Design review of a minibinder against a LysR substrate-binding domain-containing protein

The target is a LysR substrate-binding domain-containing protein from Actinomycetes.

Target sequence: MLPDPWAQDTVARFERATGTTVSLIRTDDALAAVQQGRVNIAVVRGQVTSTAVRVVHLFNESRVAVCSVHSRLARRSELDWAQVPQWPLVVNVSSGTTGPWSWPPGEGPRTVVETSNFDEWIESVAADRGIGVIPDVAVRRNIHPGVRFIALNGAPQSEVSLAFLPRARNAELRRFVEAAVASAAECDS

Starting binder, 67 residues: SDWVLPQLYISVQRSDDGSRPIVRIQARLERSDGREYLADEELPASEFEEHGFDIIDERIDAVRAAN

Structure prediction before any mutation:
């Protein structure tokens, strides 16, 4: 799920500058897609630990909680970050930025429901298997009719970065990174 | 050549007083014999917009030429 308005602005800047159309591909493991050559560049969230890619940090995002419409949590307007571990946590192990590691040792969730991709993750949350945590851009996207969003107080922000192979030297990749940086610099809110 | 592929970290930030966007470039340049050179530089985001990746390449080349 790409950040807005940054993603649309970046694509517009790049296409105006180059006349080249961007091909957008959704994948559950964006770093693997870059390393396998399936995409030229990926938007990644969270800390990138791979040394095989070059990373450009763009900005930080806020997070929100997600629950089933059938959950008792669905009636709440807000939830403290420290309270999230009181519920089972649904985790996307491929690309999720939130898991048991997101809280201090001994303060994390006692129950973790692991899922392998976004589609499994959102269906598990909708089925009331636990609470999810997702970037706040999801609030604007109507990602699933069976879930509700709950504001999180005190949640740490998530890093948003670009990742690409360091040997990639083509002019179009460089132009895209430049457009992305320019858009990020302008979108300072 | 005598240089390993550079490790670069590039980030969009704000200046210390919050007034202007900047690009921060952190680099580790390593020779094949293990000697390393660290760089941590900032430039106005408008300068990166004007010159693109070429400005990063030029600064790396300058470090390599001096060492």
């Amino acid at each position: 799920m790409l950040p807005d308005p940054w993603a649309q602005d970046t694509v517009a800047r790049f296409e105006r500058a180059t006349g080249t159309t961007v091909s957008l591909i959704r994948t559950d493991d964006a770093l693997a897609a870059v390393q396998q050559g399936r995409v030229n560049i990926a938007v990644v969230r969270g800390q990138v630990t791979s040394t095989a890619v070059r990373v450009v940090h763009l900005f930080n995002e806020s997070r929100v909680a997600v629950c089933s419409v059938h959950s008792r949590l669905a009636r709440r307007s807000e939830l403290d970050w420290a309270q999230v571990p009181q519920w089972p946590l649904v985790v996307n192990v491929s690309s999720g930025t939130t898991g048991p590691w997101s809280w201090p040792p001994g303060e994390g969730p006692r129950t973790v429901v692991e899922t392998s991709n976004f589609d499994e993750w959102i269906e598990s949350v909708a089925a009331d298997r636990g609470i999810g945590v997702i970037p706040d851009v999801a609030v604007r996207r109507n990602i699933h009719p069976g879930v509700r969003f709950i504001a999180l107080n005190g949640a740490p922000q998530s890093e948003v970065s670009l990742a690409f192979l360091p040997r990639a030297r083509n002019a179009e990749l460089r132009r895209f990174v430049e457009a992305a940086v320019a858009s990020a610099a302008e979108c300072d809110s | 050549s005598d240089w390993v592929l550079p490790q670069l970290y590039i980030s969009v930030q704000r200046s210390d007083d919050g007034s202007r966007p900047i690009v921060r470039i952190q680099a580790r340049l390593e020779r094949s014999d293990g000697r390393e050179y660290l760089a941590d530089e900032e430039l106005p985001a408008s300068e990166f917009e004007e010159h693109g990746f070429d400005i990063i390449d030029e600064r790396i080349d300058a470090v390599r030429a001096a060492n």

All structures and binding changes described here are computational predictions, not experimental observations.

Step 1. Benchmarked against the starting binder, which is the first parent sequence, Ile10Pro ranks lower for predicted binding. Ile10, in the binder's first strand, rests against target Val56 and pairs its backbone with target His57. The variant has no reliable placement on the target. Proline lacks an amide hydrogen and restricts the backbone, so it probably distorts the strand as well as giving up nonpolar contact.

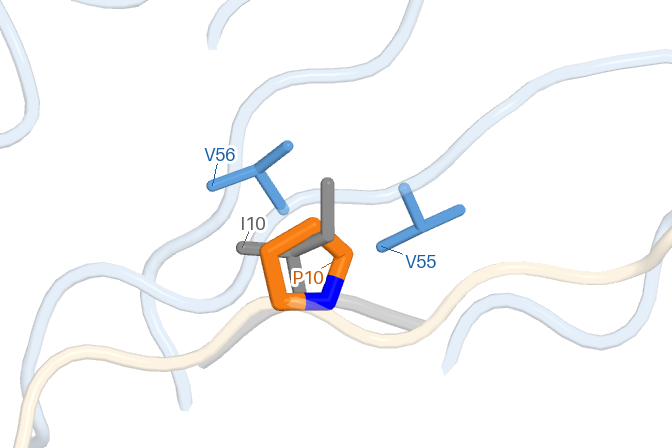
Ile10Pro beside target Val55 and Val56, with the old side chain in gray, the new one in orange and target residues in blue. These views use one predicted model apiece and draw its polar contacts as dashes; only those that persist from model to model count as bonds in the text.

Step 2. Given Leu8Pro + Tyr9Asp, the variant is expected to fall short of the parent sequence in binding. In the same binder strand, Leu8 lies against target Arg54, and Tyr9 against target Val55 and His57. The new contacts are uncertain. Either a distorted strand or the loss of the aromatic ring could be responsible.

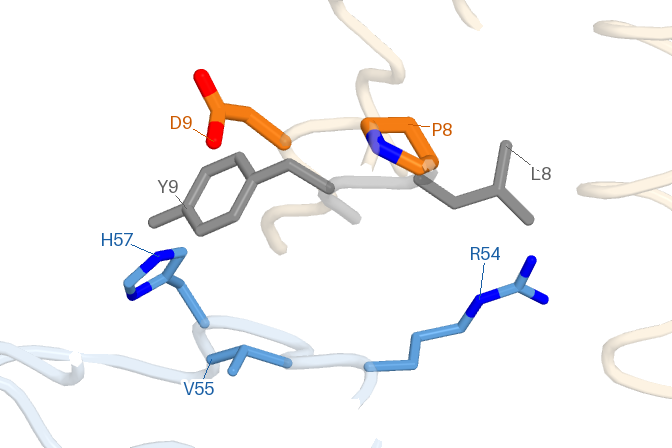
Leu8Pro + Tyr9Asp with target Arg54, Val55 and His57.

Step 3. Ala45Trp + Glu49Trp, when placed in the parent sequence, shifts predicted binding unfavorably. On the binder's helix, Ala45 grazes target Ala185 and Glu49 sits against target Ala182. No dependable complex emerges, perhaps because two indole rings are too bulky to fit so close to the target's helix.

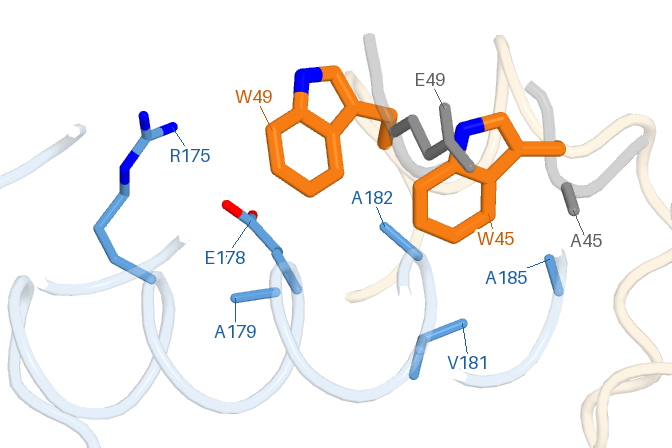
Ala45Trp + Glu49Trp facing target Glu178, Val181, Ala182 and Ala185.

Step 4. Modeling suggests that Pro6Gln + Ile10Asn + Glu49Asn + Asp54Glu loosens binding relative to the parent sequence. Binder Pro6 and Asp54 only brush target Arg54 and Arg174, respectively, while Ile10 and Glu49 sit more firmly on target Val56 and Ala182. A polar asparagine seems a poor partner for valine, but with four mutations and an uncertain pose, the cause remains open.

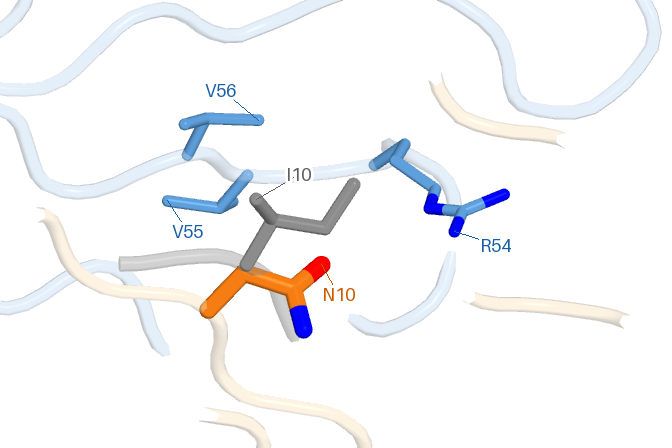
Ile10Asn beside target Arg54, Val55 and Val56.

Step 5. Following Tyr9Ser + Ile10Leu + Ser11Thr + Pro21Ala, predicted binding is reduced. The first three positions line target Val55 to His57, and Pro21, in the binder's second strand, meets target Ala185. The variant cannot be placed with confidence. Smaller side chains at 9 and 21 may cost contact surface, and leucine's different branching may fit target Val56 less well.

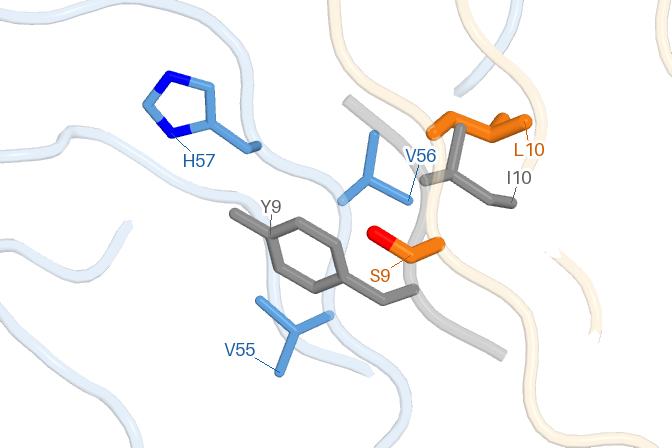
Tyr9Ser + Ile10Leu with target Val55, Val56 and His57.

Step 6. Against the parent sequence, Leu5Tyr + Tyr9Val + Val12Ser + Phe53Tyr ranks lower for predicted binding. Binder Val12 nestles among target Leu58, Val181, Ala184 and Ala185, a nonpolar patch unlikely to suit serine's hydroxyl. However, the mutations also alter the partners of target Pro166 (Leu5), Val55 and His57 (Tyr9), and Arg174 and Val177 (Phe53). The new contacts are unresolved, and no single mutation can be blamed.

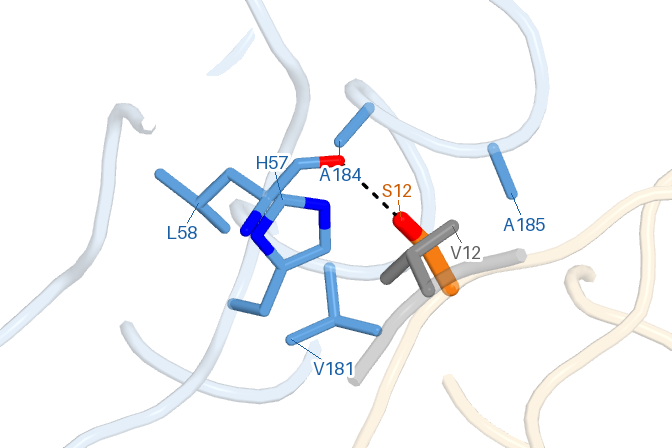
Val12Ser among target His57, Leu58, Val181, Ala184 and Ala185.

Step 7. With Pro6Gln + Phe53Lys, binding is expected to fall far short of the parent sequence. Binder Pro6 is a loop residue at the fringe of the interface, whereas the helix residue Phe53 lies on target Arg174 and Val177 and hydrogen-bonds through its backbone to target Glu178. No trustworthy pose results. Replacing the ring with a positive charge beside an arginine is a plausible cause, though it is not tested alone.

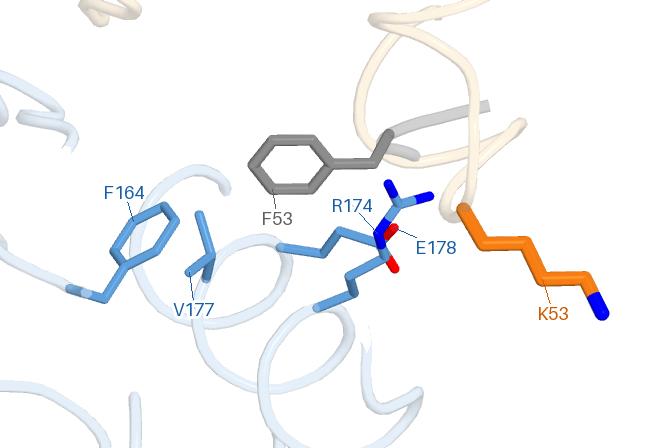
Phe53Lys, laid onto the parent's pose, near target Phe164, Arg174, Val177 and Glu178.

Step 8. Introducing Ser11Thr + Phe48Trp into the parent sequence shifts computed binding unfavorably. Binder Ser11 touches target His57, and Phe48 reaches from the binder's helix to target Glu178 and Val181. Both mutations keep similar chemistry while adding bulk, which hints at limited room, although the variant's position is too uncertain to confirm this.

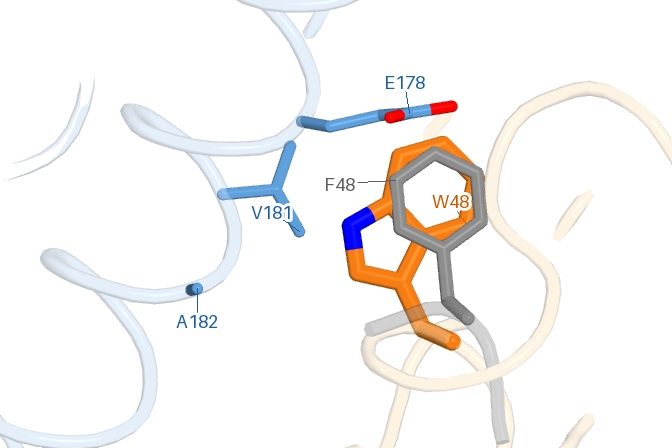
Phe48Trp with target Glu178, Val181 and Ala182.

Step 9. The modeled complex suggests that Asp16Ala + Asp54Glu tightens binding relative to the parent sequence. Binder loop position 16 has no lasting target contact before or after. On the helix, Asp54 skims target Arg174, while Glu54 has no consistent partner. The pair removes one negative charge, but the contacts do not explain the gain. Both mutations are carried into the new parent sequence.

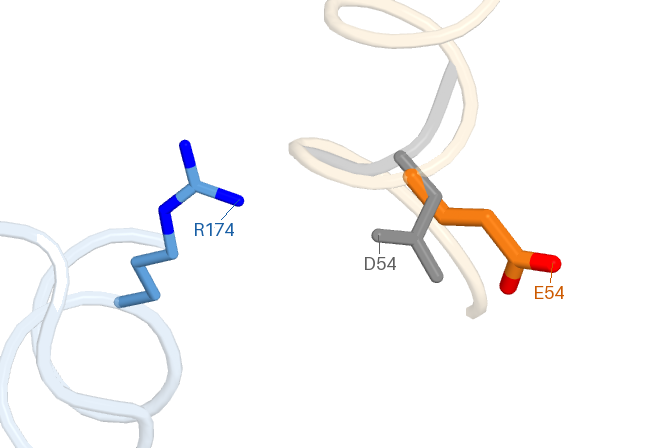
Asp54Glu near target Arg174.

Step 10. Following Tyr9Asp + Val12Ile + Ile22Val + Ala45Val, predicted binding is enhanced. Binder Ile12 brings an extra carbon to the same patch of target Leu58, Val181, Ala184 and Ala185. Where Ala45 hardly reached the target, Val45 engages its Ala182, Ala185 and Glu186. Binder position 22 stays out of contact, but neighboring Val23 now meets target Val181. Meanwhile, Asp9 gives up the tyrosine's contacts, and binder positions 10 and 12 lose their backbone hydrogen bonds with target His57. Fuller nonpolar contact with the target's helix appears to outweigh the lost strand pairing, though no mutation can be credited alone. All four join the parent sequence.

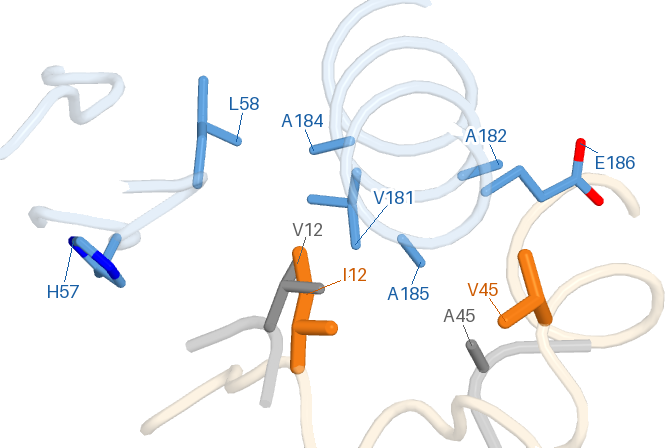
Val12Ile + Ala45Val against target Leu58, Val181, Ala182, Ala184, Ala185 and Glu186.

Step 11. Benchmarked against the updated parent sequence, His51Asn ranks far lower for predicted binding. His51, on the binder's helix, makes only glancing contact with target Glu178, yet the variant has no well-defined pose. That contact does not account for so large a loss; histidine may instead support the binder's local shape.

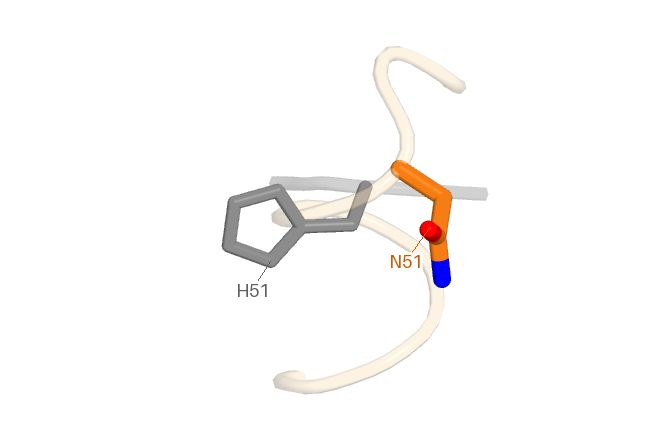
His51Asn laid onto the parent's pose, with no target residue close enough to draw.

Step 12. Given Leu8Tyr + Pro21Ala + Glu49Asp + Asp57Ala, the variant is expected to bind far less well than the parent sequence. In the parent, binder Glu49 forms a salt bridge with target Arg13, and binder Asp57 with target Arg169 and Arg174. Binder Leu8 contacts target Arg54, and Pro21 contacts target Ala185 and Ser189. The new arrangement is unresolved. Shortening one acid and removing the other probably weakens the charge pairing, but the size changes at 8 and 21 may contribute too.

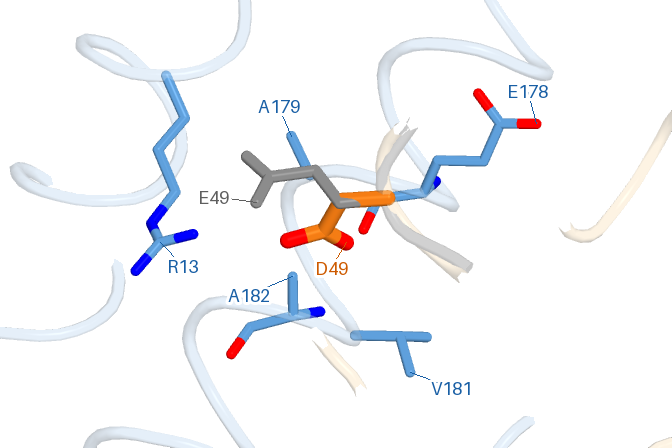
Glu49Asp, laid onto the parent's pose, near target Arg13, Glu178 and Ala182.

Step 13. Leu8Pro, placed alone in the parent sequence, shifts predicted binding sharply for the worse. Pro8 keeps the backbone hydrogen bond to target Arg54 but loses leucine's packing against it. Elsewhere, binder Leu5 leaves target Arg167, and binder Asp57 loses its salt bridge with target Arg169. The disturbance thus seems to spread beyond the strand, and it makes proline the likelier culprit in step 2.

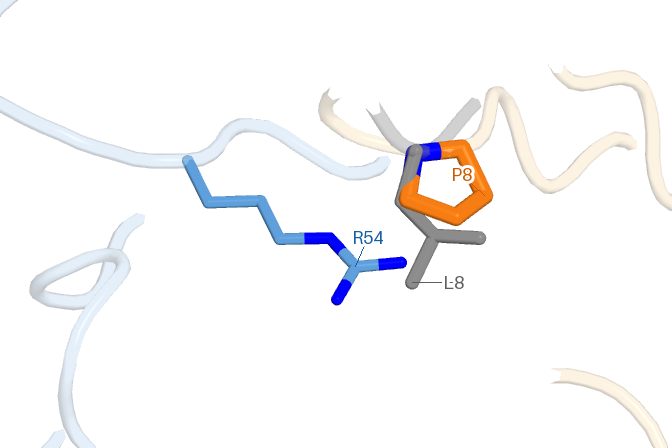
Leu8Pro beside target Arg54.

Step 14. Modeling suggests that Pro21Tyr + Glu54Asn greatly loosens binding relative to the parent sequence. Binder Pro21 fits against the small target residues Ala185 and Ser189, while Glu54 has no persistent contact. No convincing complex is obtained. Tyrosine may crowd the target, and asparagine, a poor helix former, may unsettle the binder's helix.

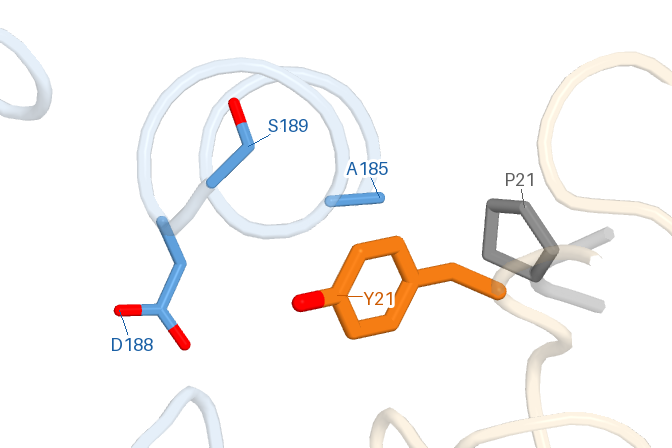
Pro21Tyr with target Ala185, Asp188 and Ser189.

Step 15. Following Phe48Tyr, predicted binding is greatly reduced. Binder Phe48 rests on target Glu178 and Val181. With Tyr48, the binder adopts a different pose, in which this residue lies against target Arg174 and hydrogen-bonds with it. The original site probably cannot accommodate the added hydroxyl, and the new bonds do not appear to compensate.

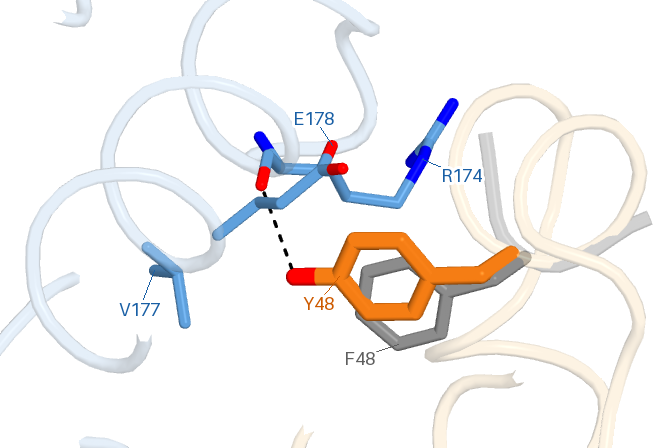
Phe48Tyr, with the old binder laid onto the new pose, near target Arg174, Val177 and Glu178.

Step 16. Compared with the parent sequence, Ala27Ile ranks higher for predicted binding. Neither residue at this position in the binder's second strand holds a target contact, so the interface offers no direct explanation. Isoleucine favors strands and might stabilize the binder's own fold. The mutation is carried forward.

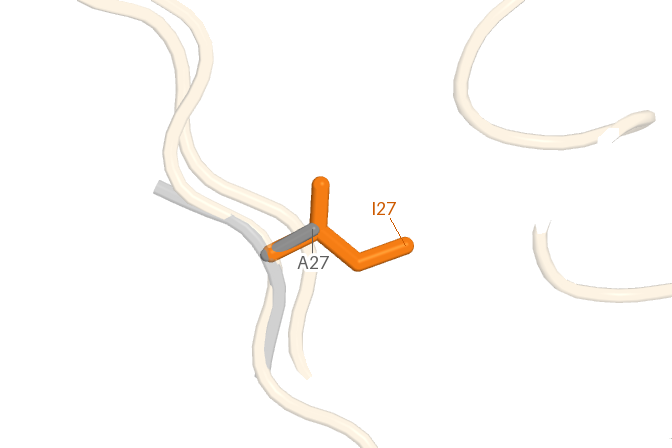
Ala27Ile, with no target residue close enough to draw.

Step 17. Given Glu49Tyr + Gly52Tyr, the variant is expected to fall far short of the parent sequence in binding. On the binder's helix, Glu49 pairs with target Arg13 and touches target Ala182, while the backbone of Gly52 hydrogen-bonds to target Glu178. The variant's placement is uncertain. Tyrosine cannot replace the salt bridge, and a ring in place of glycine may block the backbone's close approach.

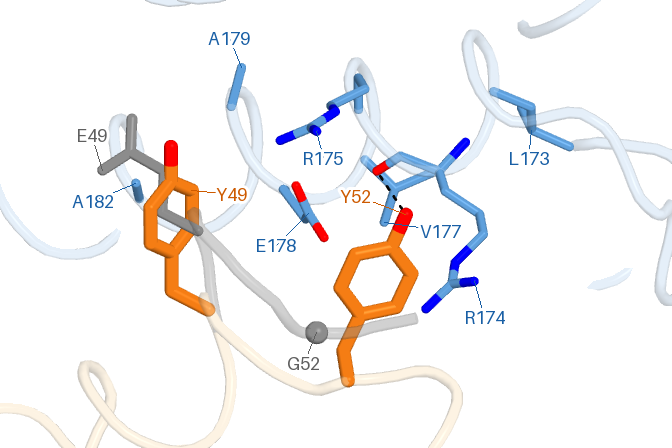
Glu49Tyr + Gly52Tyr near target Arg174, Arg175, Glu178 and Ala182.

The best design is the one from step 16, carrying Tyr9Asp + Val12Ile + Asp16Ala + Ile22Val + Ala27Ile + Ala45Val + Asp54Glu. It ranks far above the starting binder for predicted binding, and its interface is modeled with confidence.

Final binder: SDWVLPQLDISIQRSADGSRPVVRIQIRLERSDGREYLADEELPVSEFEEHGFEIIDERIDAVRAAN

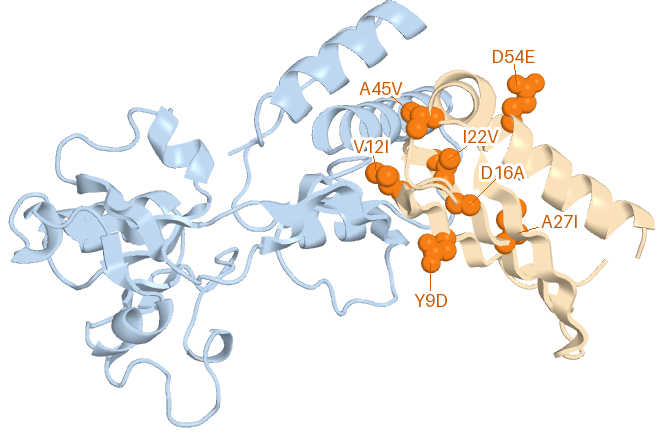
The final complex, with the target in pale blue, the binder in pale orange and side chains that differ from the start as orange spheres.

The predictions favor a binder that covers the target's helix from Arg174 to Glu186, together with nearby Leu58, with closely fitted nonpolar side chains. That means branched aliphatic residues at binder positions 12, 23 and 45, a compact proline at 21 and phenylalanines at 48 and 53. Along the target's strand, binder Leu8 and Ile10 supply packing against target Arg54 and Val56, while backbone pairing with target His57 appears dispensable. The acidic binder residues Glu49 and Asp57 complement target Arg13, Arg169 and Arg174, and the backbone of binder Gly52 and Phe53 bonds to target Glu178. Binder His51 and Ile27 are also favored, for reasons their contacts do not reveal.

The predictions disfavor proline at binder positions 8 and 10, tyrosine at 48 and asparagine at 51, each tested alone. On the weaker evidence of combined mutations, they also discourage polar residues at 10 and 12, lysine at 53, shortening or removing the acids at 49 and 57, and larger aromatic side chains at 21, 45, 48, 49 and 52.